# Substitutions in a nanobody modelled against AlkB

The surface covered by this nanobody (VHH) combined an acidic, partly hydrophobic helical face with a basic stretch near the target's N terminus. The target was the alpha-ketoglutarate-dependent dioxygenase AlkB from Alteromonadales. All structures and binding outcomes here are computational predictions, and none was measured experimentally.

Target sequence: MQQDMFSTHSKRLVLQPMVDANVLYMVNFIDDPQATELYQNLRQNLSWRQDSIKMYGKSVKIPRLQAWYGDPEAKYTYSGLDMTPMPWNDALMNIKYDLEELCDTRFNSVLANYYRDGQDSMGWHADNEPELGEKPVIASVTLGQARDFDFRHNVTGEKVRFTLQNGSLLLMKGSTQRYWQHALPKRMRANCGRINLTFRNILQ

Starting nanobody: DVQLQESGGGLVQAGGSLRLSCAASGSFDYFYTVGWWRQAPGKEREFVARIRKIGDTTLADSVKGRFTISIDSAENTLALQMNRLKPEDTAVYYCFASRRGEYWGQGTQVTVSS

Structure prediction before any mutation:
């Protein structure tokens, strides 16, 4: 096998060697200067909320802030929380249009997750809600602090780690959400914030 | 503003080959789709070949097996290698690129004589 020295550093979407998955990754989907500027703008201007969930009878804040934007019809429940989208703003709509052309698919929703520093995280999960369909196309754009992002295969326990760079795109499609979970682990050395933009098509 | 300029057109006998090139004022890696279209006299512009940034390459059925499309990232050129040319390949060939808008070159004439 020829050395794949560009699989995680490519400025083109490159299929990753993961069984039972269709995961593609590219760096500089948004170039660093623009990605940094966009991070600061969205951090300041999105309608961030920190929701709570019940655990063992206690209300516990989730370890991140969230903001949800989309078409009026794009409704779903995430992590047990009912979410109603805010209307698109220009910045998010411009990214949506770029992704739609690049991925040859439509997106009607974006969930923004703000990880304020390395103590914020996201536990193991899949984007497999019924409203997303059986083979959802999920586009994940990273802004700000690079963070480790882990995949784990549901049956084999195989793990794959990406370090998602500022301005990068991770594209998940096919049967990925059926066979793999993903997580954003805590990283105490990460002192800066990260915004992840997860674009999806919510079926009606 | 992006500018595209084709070269390599000309007159060739049936069964011959030509290589078209397209230079861009910006990087071809910027675009989501790049490719070639052609227009014969009195006909509508028709698709020939494209490369998408997502990695797939598509050719029109009429040119499959005869034409090859490629990007040379080091020289920042889009190429169309045309082999086993037929008179029906006679057309003006246009370089095409898109990202949130379409960009077209001025065209280069390819004439295939019988």
């Amino acid at each position: 096998m020829q050395q794949d020295m560009f699989s995680t550093h490519s400025k083109r979407l490159v299929l990753q060697p993961m069984v039972d998955a269709n995961v593609l990754y590219m760096v500089n989907f948004i170039d660093d200067p623009q990605a940094t500027e966009l991070y600061q703008n969205l951090r300041q201007n999105l309608s961030w909320r920190q929701d709570s969930i019940k655990m063992y009878g206690k209300s516990v804040k989730i370890p991140r802030l969230q903001a949800w934007y989309g078409d009026p019809e794009a409704k779903y429940t995430y992590s047990g929380l009912d979410m109603t989208p805010m209307p698109w703003n220009d910045a998010l709509m411009n990214i949506k249009y770029d992704l739609e052309e690049l991925c040859d698919t439509r997106f009607n929703s974006v969930l923004a997750n703000y990880y304020r520093d390395g103590q914020d995280s996201m536990g193991w999960h899949a984007d497999n809600e019924p409203e997303l369909g059986e083979k959802p196309v999920i586009a994940s754009v990273t802004l700000g602090q690079a963070r480790d992002f882990d995949f784990r295969h549901n049956v084999t326990g195989e793990k794959v780690r990406f370090t998602l760079q500022n301005g990068s795109l991770l594209l998940m499609k096919g049967s990925t959400q059926r066979y793999w979970q993903h997580a954003l682990p805590k990283r105490m050395r990460a002192n800066c914030g990260r915004i992840n933009l997860t674009f999806r098509n919510i079926l009606q | 503003d992006v500018q595209l300029q084709e070269s390599g057109g000309g007159l060739v006998q049936a069964g011959g080959s030509l290589r078209l090139s397209c230079a861009a004022s910006g990087s071809f890696d910027y675009f989501y789709t790049v490719g070639w279209w052609r227009q014969a006299p009195g006909k509508e512009r028709e698709f020939v070949a494209r490369i998408r940034k997502i990695g797939d390459t598509t050719l029109a059925d009429s040119v499959k097996g005869r034409f090859t499309i490629s990007i040379d990232s080091a020289e920042n050129t889009l190429a169309l290698q045309m082999n086993r040319l037929k008179p029906e390949d006679t057309a003006v060939y246009y370089c095409f690129a898109s990202r949130r808008g379409e960009y077209w070159g001025q065209g280069t004439q390819v004439t295939v004589s019988s």

Residues are numbered sequentially along each chain, not by an antibody scheme. In the computed starting complex, the binder's CDR1 reached target Arg12 and the helix bearing Asp98, Glu101 and Leu102. CDR2 met target Leu13, Leu102 and Asp104, while CDR3 made polar contacts along the helix. Each design was built from and compared with the best so far, called the working design.

## D29Y

D29Y, in CDR1, scored below the starting design. Binder Asp29 had formed a salt bridge with target Arg12, which neutral tyrosine could not reproduce. The variant had no reliable placement, leaving its contacts unknown.

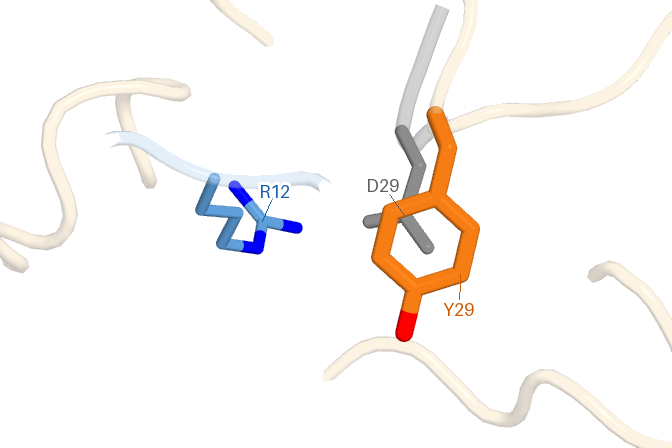
D29Y beside target Arg12, with the old side chain gray, the new one orange and target residues blue. Each close-up shows one of several predicted models, with close polar atoms joined by dashes; the text counts only contacts that most of the models share.

## K53F

The calculation disfavored K53F, in CDR2. Binder Lys53 had rested against target Leu102, a plausible partner for phenylalanine, yet the variant could not be positioned with certainty. The original contact did not explain the decline.

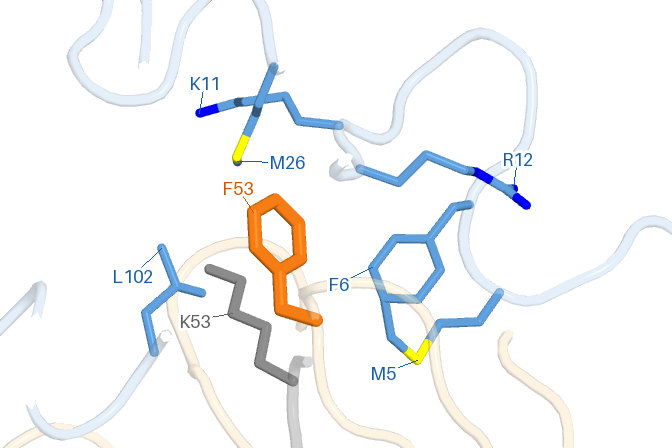
K53F with target residues including Lys11, Arg12, Met26 and Leu102.

## S98N

S98N, in CDR3, scored far below the starting design. Binder Ser98 had hydrogen-bonded to target Glu101. Asparagine can also donate hydrogen bonds, but its larger amide may not have fitted, and no dependable arrangement emerged.

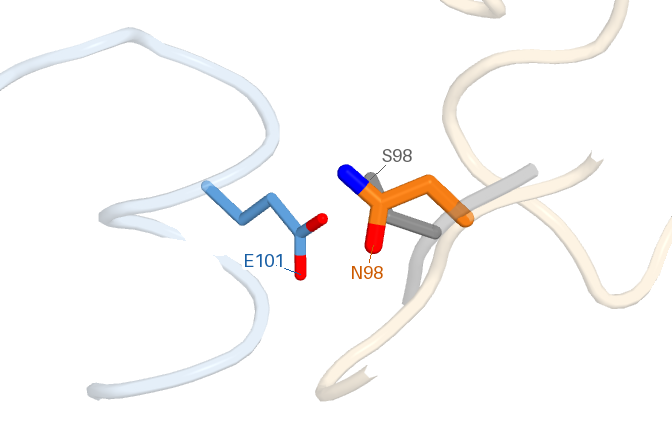
S98N beside target Glu101.

## D29F

D29F was strongly disfavored, and its position on the target was unresolved. Phenylalanine removed the binder's salt bridge to target Arg12 and offered no polar group in return, a likely cost beside a charged partner.

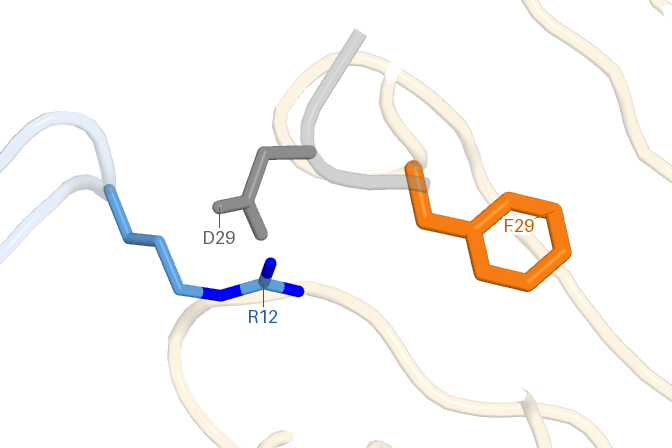
D29F laid onto the earlier design's pose, beside target Arg12.

## Y32W

Y32W, in CDR1, scored above the starting design and became the working design. Binder Tyr32 had lain against target Asp98, Glu101 and Leu102. Tryptophan kept those neighbours, reached target Phe29 and hydrogen-bonded to Glu101, suggesting that its broader ring covered the patch more fully.

Elsewhere, binder Lys53 gained hydrogen bonds to the backbone of target Lys11 and Leu13, and binder Arg99 formed a salt bridge with target Asp98. The binder lost the Arg52 salt bridge to Asp104, the Ser98 hydrogen bond to Glu101 and an Arg100 hydrogen bond to Asn94.

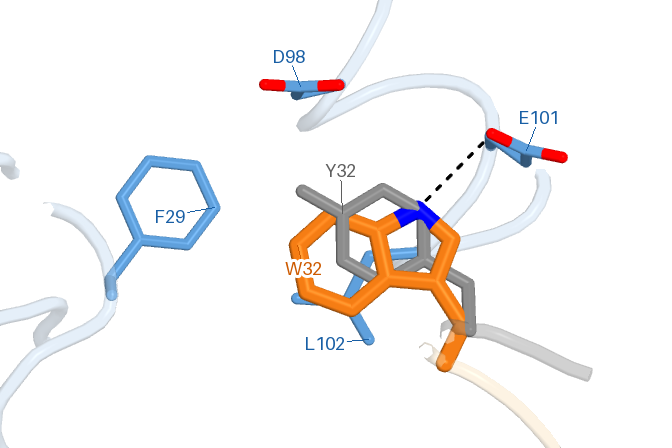
Y32W among target Phe29, Asp98, Glu101 and Leu102.

## S27T/R99K

The pair S27T/R99K scored far below the working design. Binder Ser27, in CDR1, had made no consistent contact, whereas Arg99, in CDR3, had paired with target Asp98. Disturbing that bridge was a plausible cause, but the placement was uncertain and this design could not separate the substitutions.

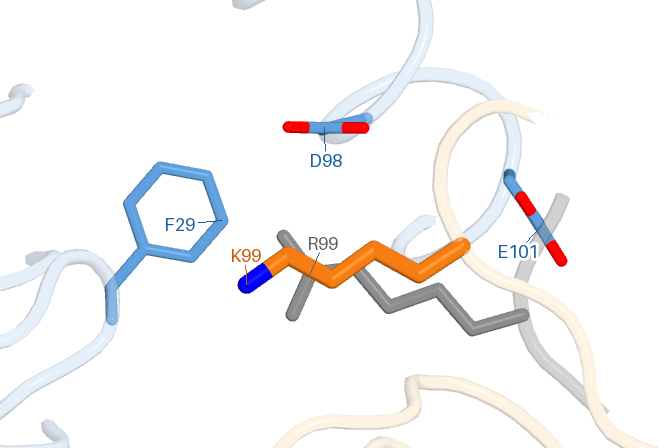
R99K near target Phe29, Asp98 and Glu101.

## D29Y with Trp32

D29Y, now alongside binder Trp32, was heavily disfavored. In this background binder Asp29 had paired with target Lys11 rather than Arg12. Again, removing its charge left the complex without a well-defined geometry.

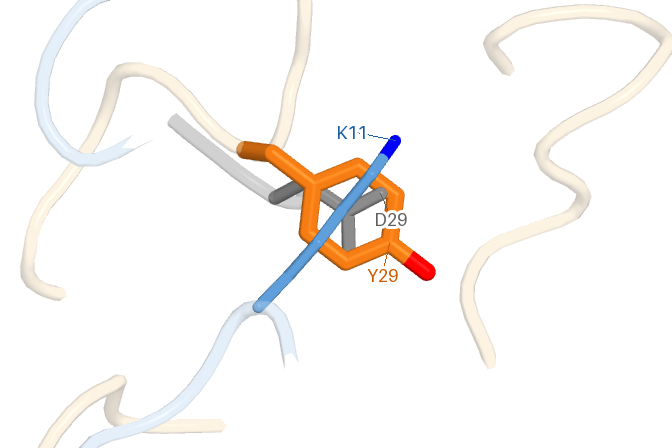
D29Y beside target Lys11.

## R99K

On its own, R99K scored far below the working design and gave no trustworthy model, so the earlier decline had not required S27T. Lysine retained the positive charge, but it is shorter than arginine and lacks the flat guanidinium group that probably suited target Asp98.

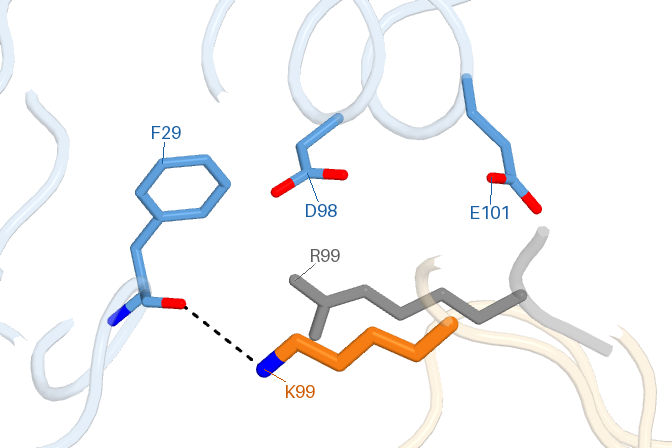
R99K with target Phe29, Asp98 and Glu101.

## D29Y/K53Q

D29Y/K53Q was strongly favored by the calculation, and both substitutions entered the working design. In place of the aspartate's salt bridge, binder Tyr29 lay against target Lys11 and Arg12 and hydrogen-bonded to Arg12. Binder Gln53 maintained hydrogen bonding to the backbone of target Lys11 and Leu13, without lysine's packing against Arg12 and Leu102. Binder Trp32 also reached target Met26 and traded its hydrogen bond to Glu101 for bonds to the side chain and backbone of Asp98.

Since D29Y alone had been disfavored, tyrosine's effect appeared to depend on its context. Removing a positive charge near this basic stretch may have offset losing the aspartate. K53Q was not tested alone, so the gain belonged to the pair.

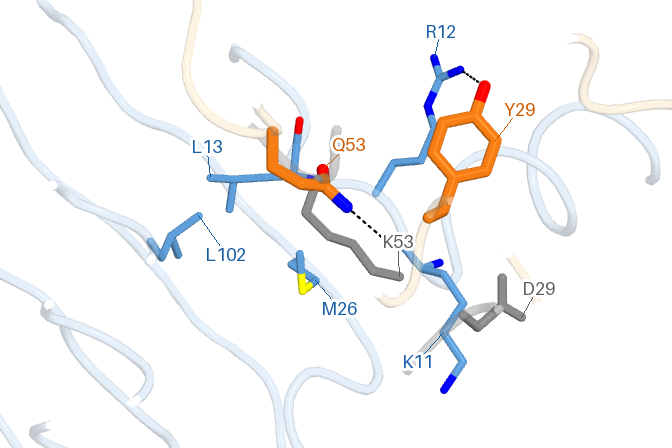
D29Y/K53Q with target Lys11, Arg12, Leu13, Met26 and Leu102.

## W32Q

W32Q scored far below the working design, with no settled placement. Binder Trp32 had spanned target Met26, Phe29, Asp98, Glu101 and Leu102. Glutamine could in principle hydrogen-bond to Asp98, but probably could not replace the ring's broad nonpolar surface.

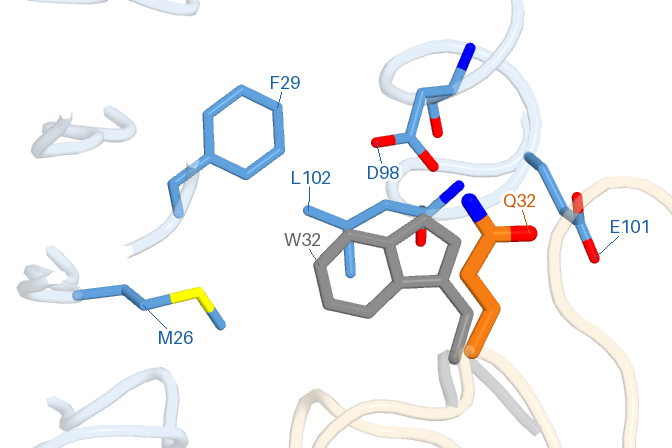
W32Q laid onto the earlier design's pose, among target Met26, Phe29, Asp98, Glu101 and Leu102.

## Y29S/Q53F

The calculation strongly disfavored Y29S/Q53F and could not place it reliably. Serine removed the binder's ring from target Lys11 and Arg12, while phenylalanine removed an amide suited to the backbone of Lys11 and Leu13. Either loss could have been responsible.

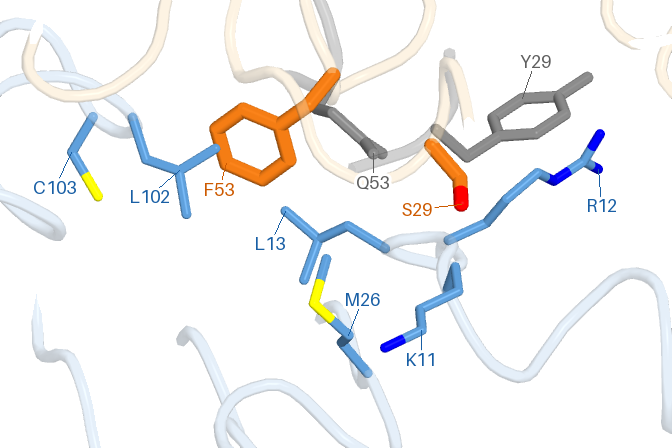
Y29S/Q53F laid onto the earlier design's pose, with target residues including Lys11, Arg12 and Leu13.

## R52Y/I54V

R52Y/I54V, both in CDR2, scored far below the working design. Binder Arg52 had only grazed target Glu101, Leu102 and Asp104, whereas Ile54 had nestled against Leu13, Leu102, Cys103 and Leu171. Lost charge near the acids or reduced hydrophobic bulk might have mattered, but the ill-defined complex could not distinguish them.

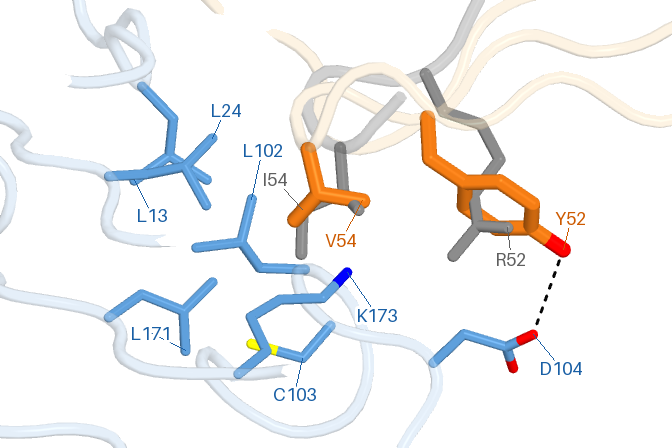
R52Y/I54V with target residues including Leu13, Leu102, Cys103, Asp104 and Leu171.

## Y29Q

Y29Q was markedly disfavored, and its binding geometry remained uncertain. Glutamine could still form hydrogen bonds, so the result suggested that binder Tyr29 also contributed by laying its ring along target Lys11 and Arg12.

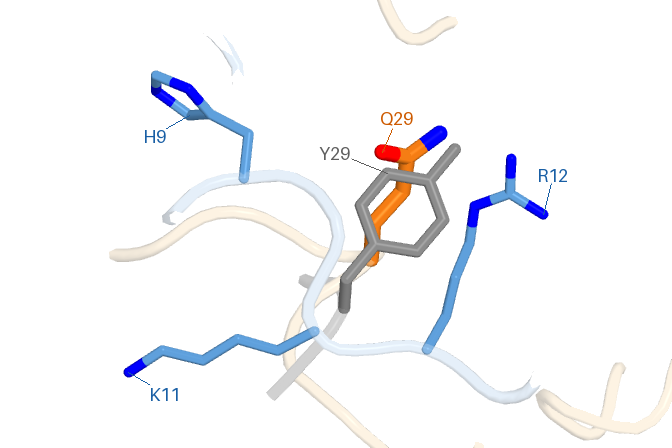
Y29Q near target His9, Lys11 and Arg12.

## Q53L

Q53L scored far below the working design and yielded no dependable model. Leucine approaches glutamine in size, but its side chain cannot hydrogen-bond to the backbone of target Lys11 or Leu13. Together with the phenylalanine variants, this pointed to a need for polarity at binder position 53.

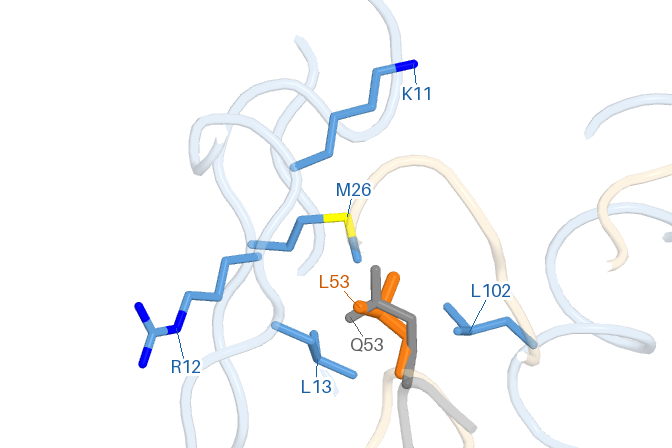
Q53L with target Lys11, Arg12, Leu13, Met26 and Leu102.

## S27T

S27T alone was favored and was carried into the working design. Binder Ser27 had lacked a stable partner, and threonine only brushed target Thr8 and Lys11. Such light contact did not readily explain the gain, although the branched side chain may have steadied CDR1.

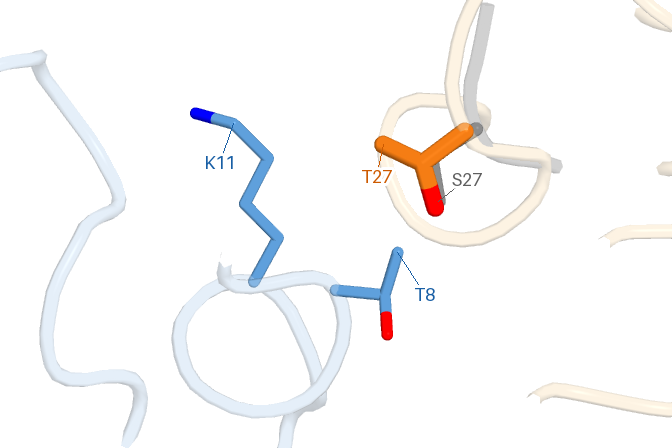
S27T near target Thr8 and Lys11.

## I54V/R99N

I54V/R99N scored far below the working design. Binder Val54 kept contact with target Cys103 and Leu171 but lost isoleucine's reach to Leu102 and Lys173. Binder Asn99 gave up the salt bridge to target Asp98 and merely skimmed Glu101.

Binder Tyr29 also lost target Lys11, and Trp32 lost Met26 and its bond to the Asp98 backbone. New contacts from binder Tyr30 to Lys11 and from Arg52 to Asp104 apparently did not compensate. Neither substitution's share could be isolated.

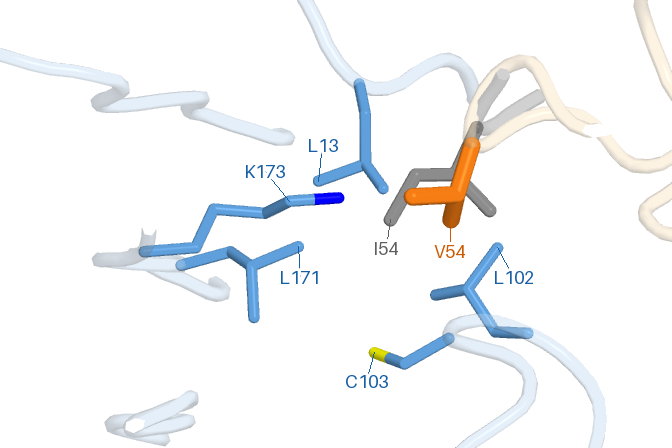
I54V among target Leu13, Leu102, Cys103, Leu171 and Lys173.

## R99K with Thr27, Tyr29 and Gln53

In this background, R99K was again strongly disfavored. Binder Lys99 did not retain the bridge to target Asp98 and made only marginal contact with Glu101. Binder Tyr29 and Trp32 suffered the same losses as in the preceding design, while Arg52 paired with target Asp104 and Gln53 touched Arg12. The shared pattern suggested that Arg99 helped hold CDR1 in position against the target.

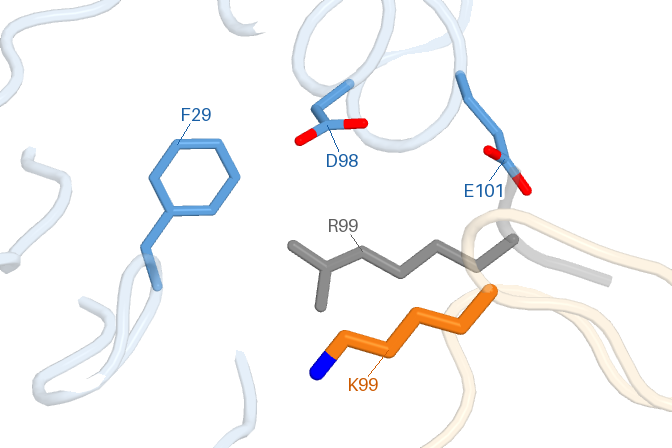
R99K beside target Phe29, Asp98 and Glu101.

## W32H

W32H scored far below the working design, and its placement was doubtful. Histidine kept an aromatic ring able to donate a hydrogen bond, but was probably too small and polar to span target Met26, Phe29 and Leu102 while engaging Asp98.

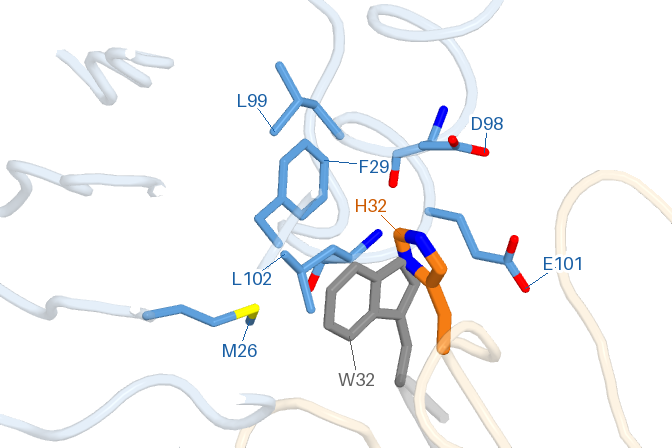
W32H with target residues including Met26, Phe29, Asp98, Glu101 and Leu102.

## The final design and the target's preferences

The best design overall carried S27T/D29Y/Y32W/K53Q. It scored far above the starting nanobody, and its interface was predicted with confidence.

Final nanobody: DVQLQESGGGLVQAGGSLRLSCAASGTFYYFWTVGWWRQAPGKEREFVARIRQIGDTTLADSVKGRFTISIDSAENTLALQMNRLKPEDTAVYYCFASRRGEYWGQGTQVTVSS

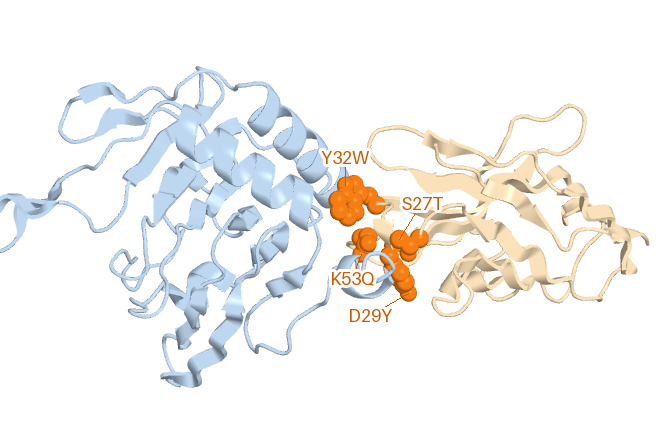
The final complex, with the target pale blue, the binder pale orange and side chains that differ from the start as orange spheres.

On the target's helix and adjoining hydrophobic patch, the predictions favored a large aromatic residue at binder position 32, where tryptophan covered Met26, Phe29 and Leu102 and hydrogen-bonded to Asp98. They favored arginine at binder position 99 for pairing with that same aspartate, and small, polar serine at 98 for bonding to target Glu101. Binder Arg100, never varied, also engaged Asp98 and Glu101. Binder Ile54 lay against target Leu102, Cys103, Leu171 and Lys173, and Arg52 bonded to the Leu102 backbone, although neither was tested alone.

Along the target's N-terminal stretch, the predictions favored binder Tyr29 against Thr8, Lys11 and Arg12, combined with neutral, polar Gln53 facing the backbone of Lys11 and Leu13. Threonine was preferred to serine at binder position 27.

The binder changes they weighed against were smaller side chains at 32, hydrophobic ones at 53, asparagine at 98, lysine at 99, glutamine at 29, and aromatic replacement of Asp29 while Lys53 remained.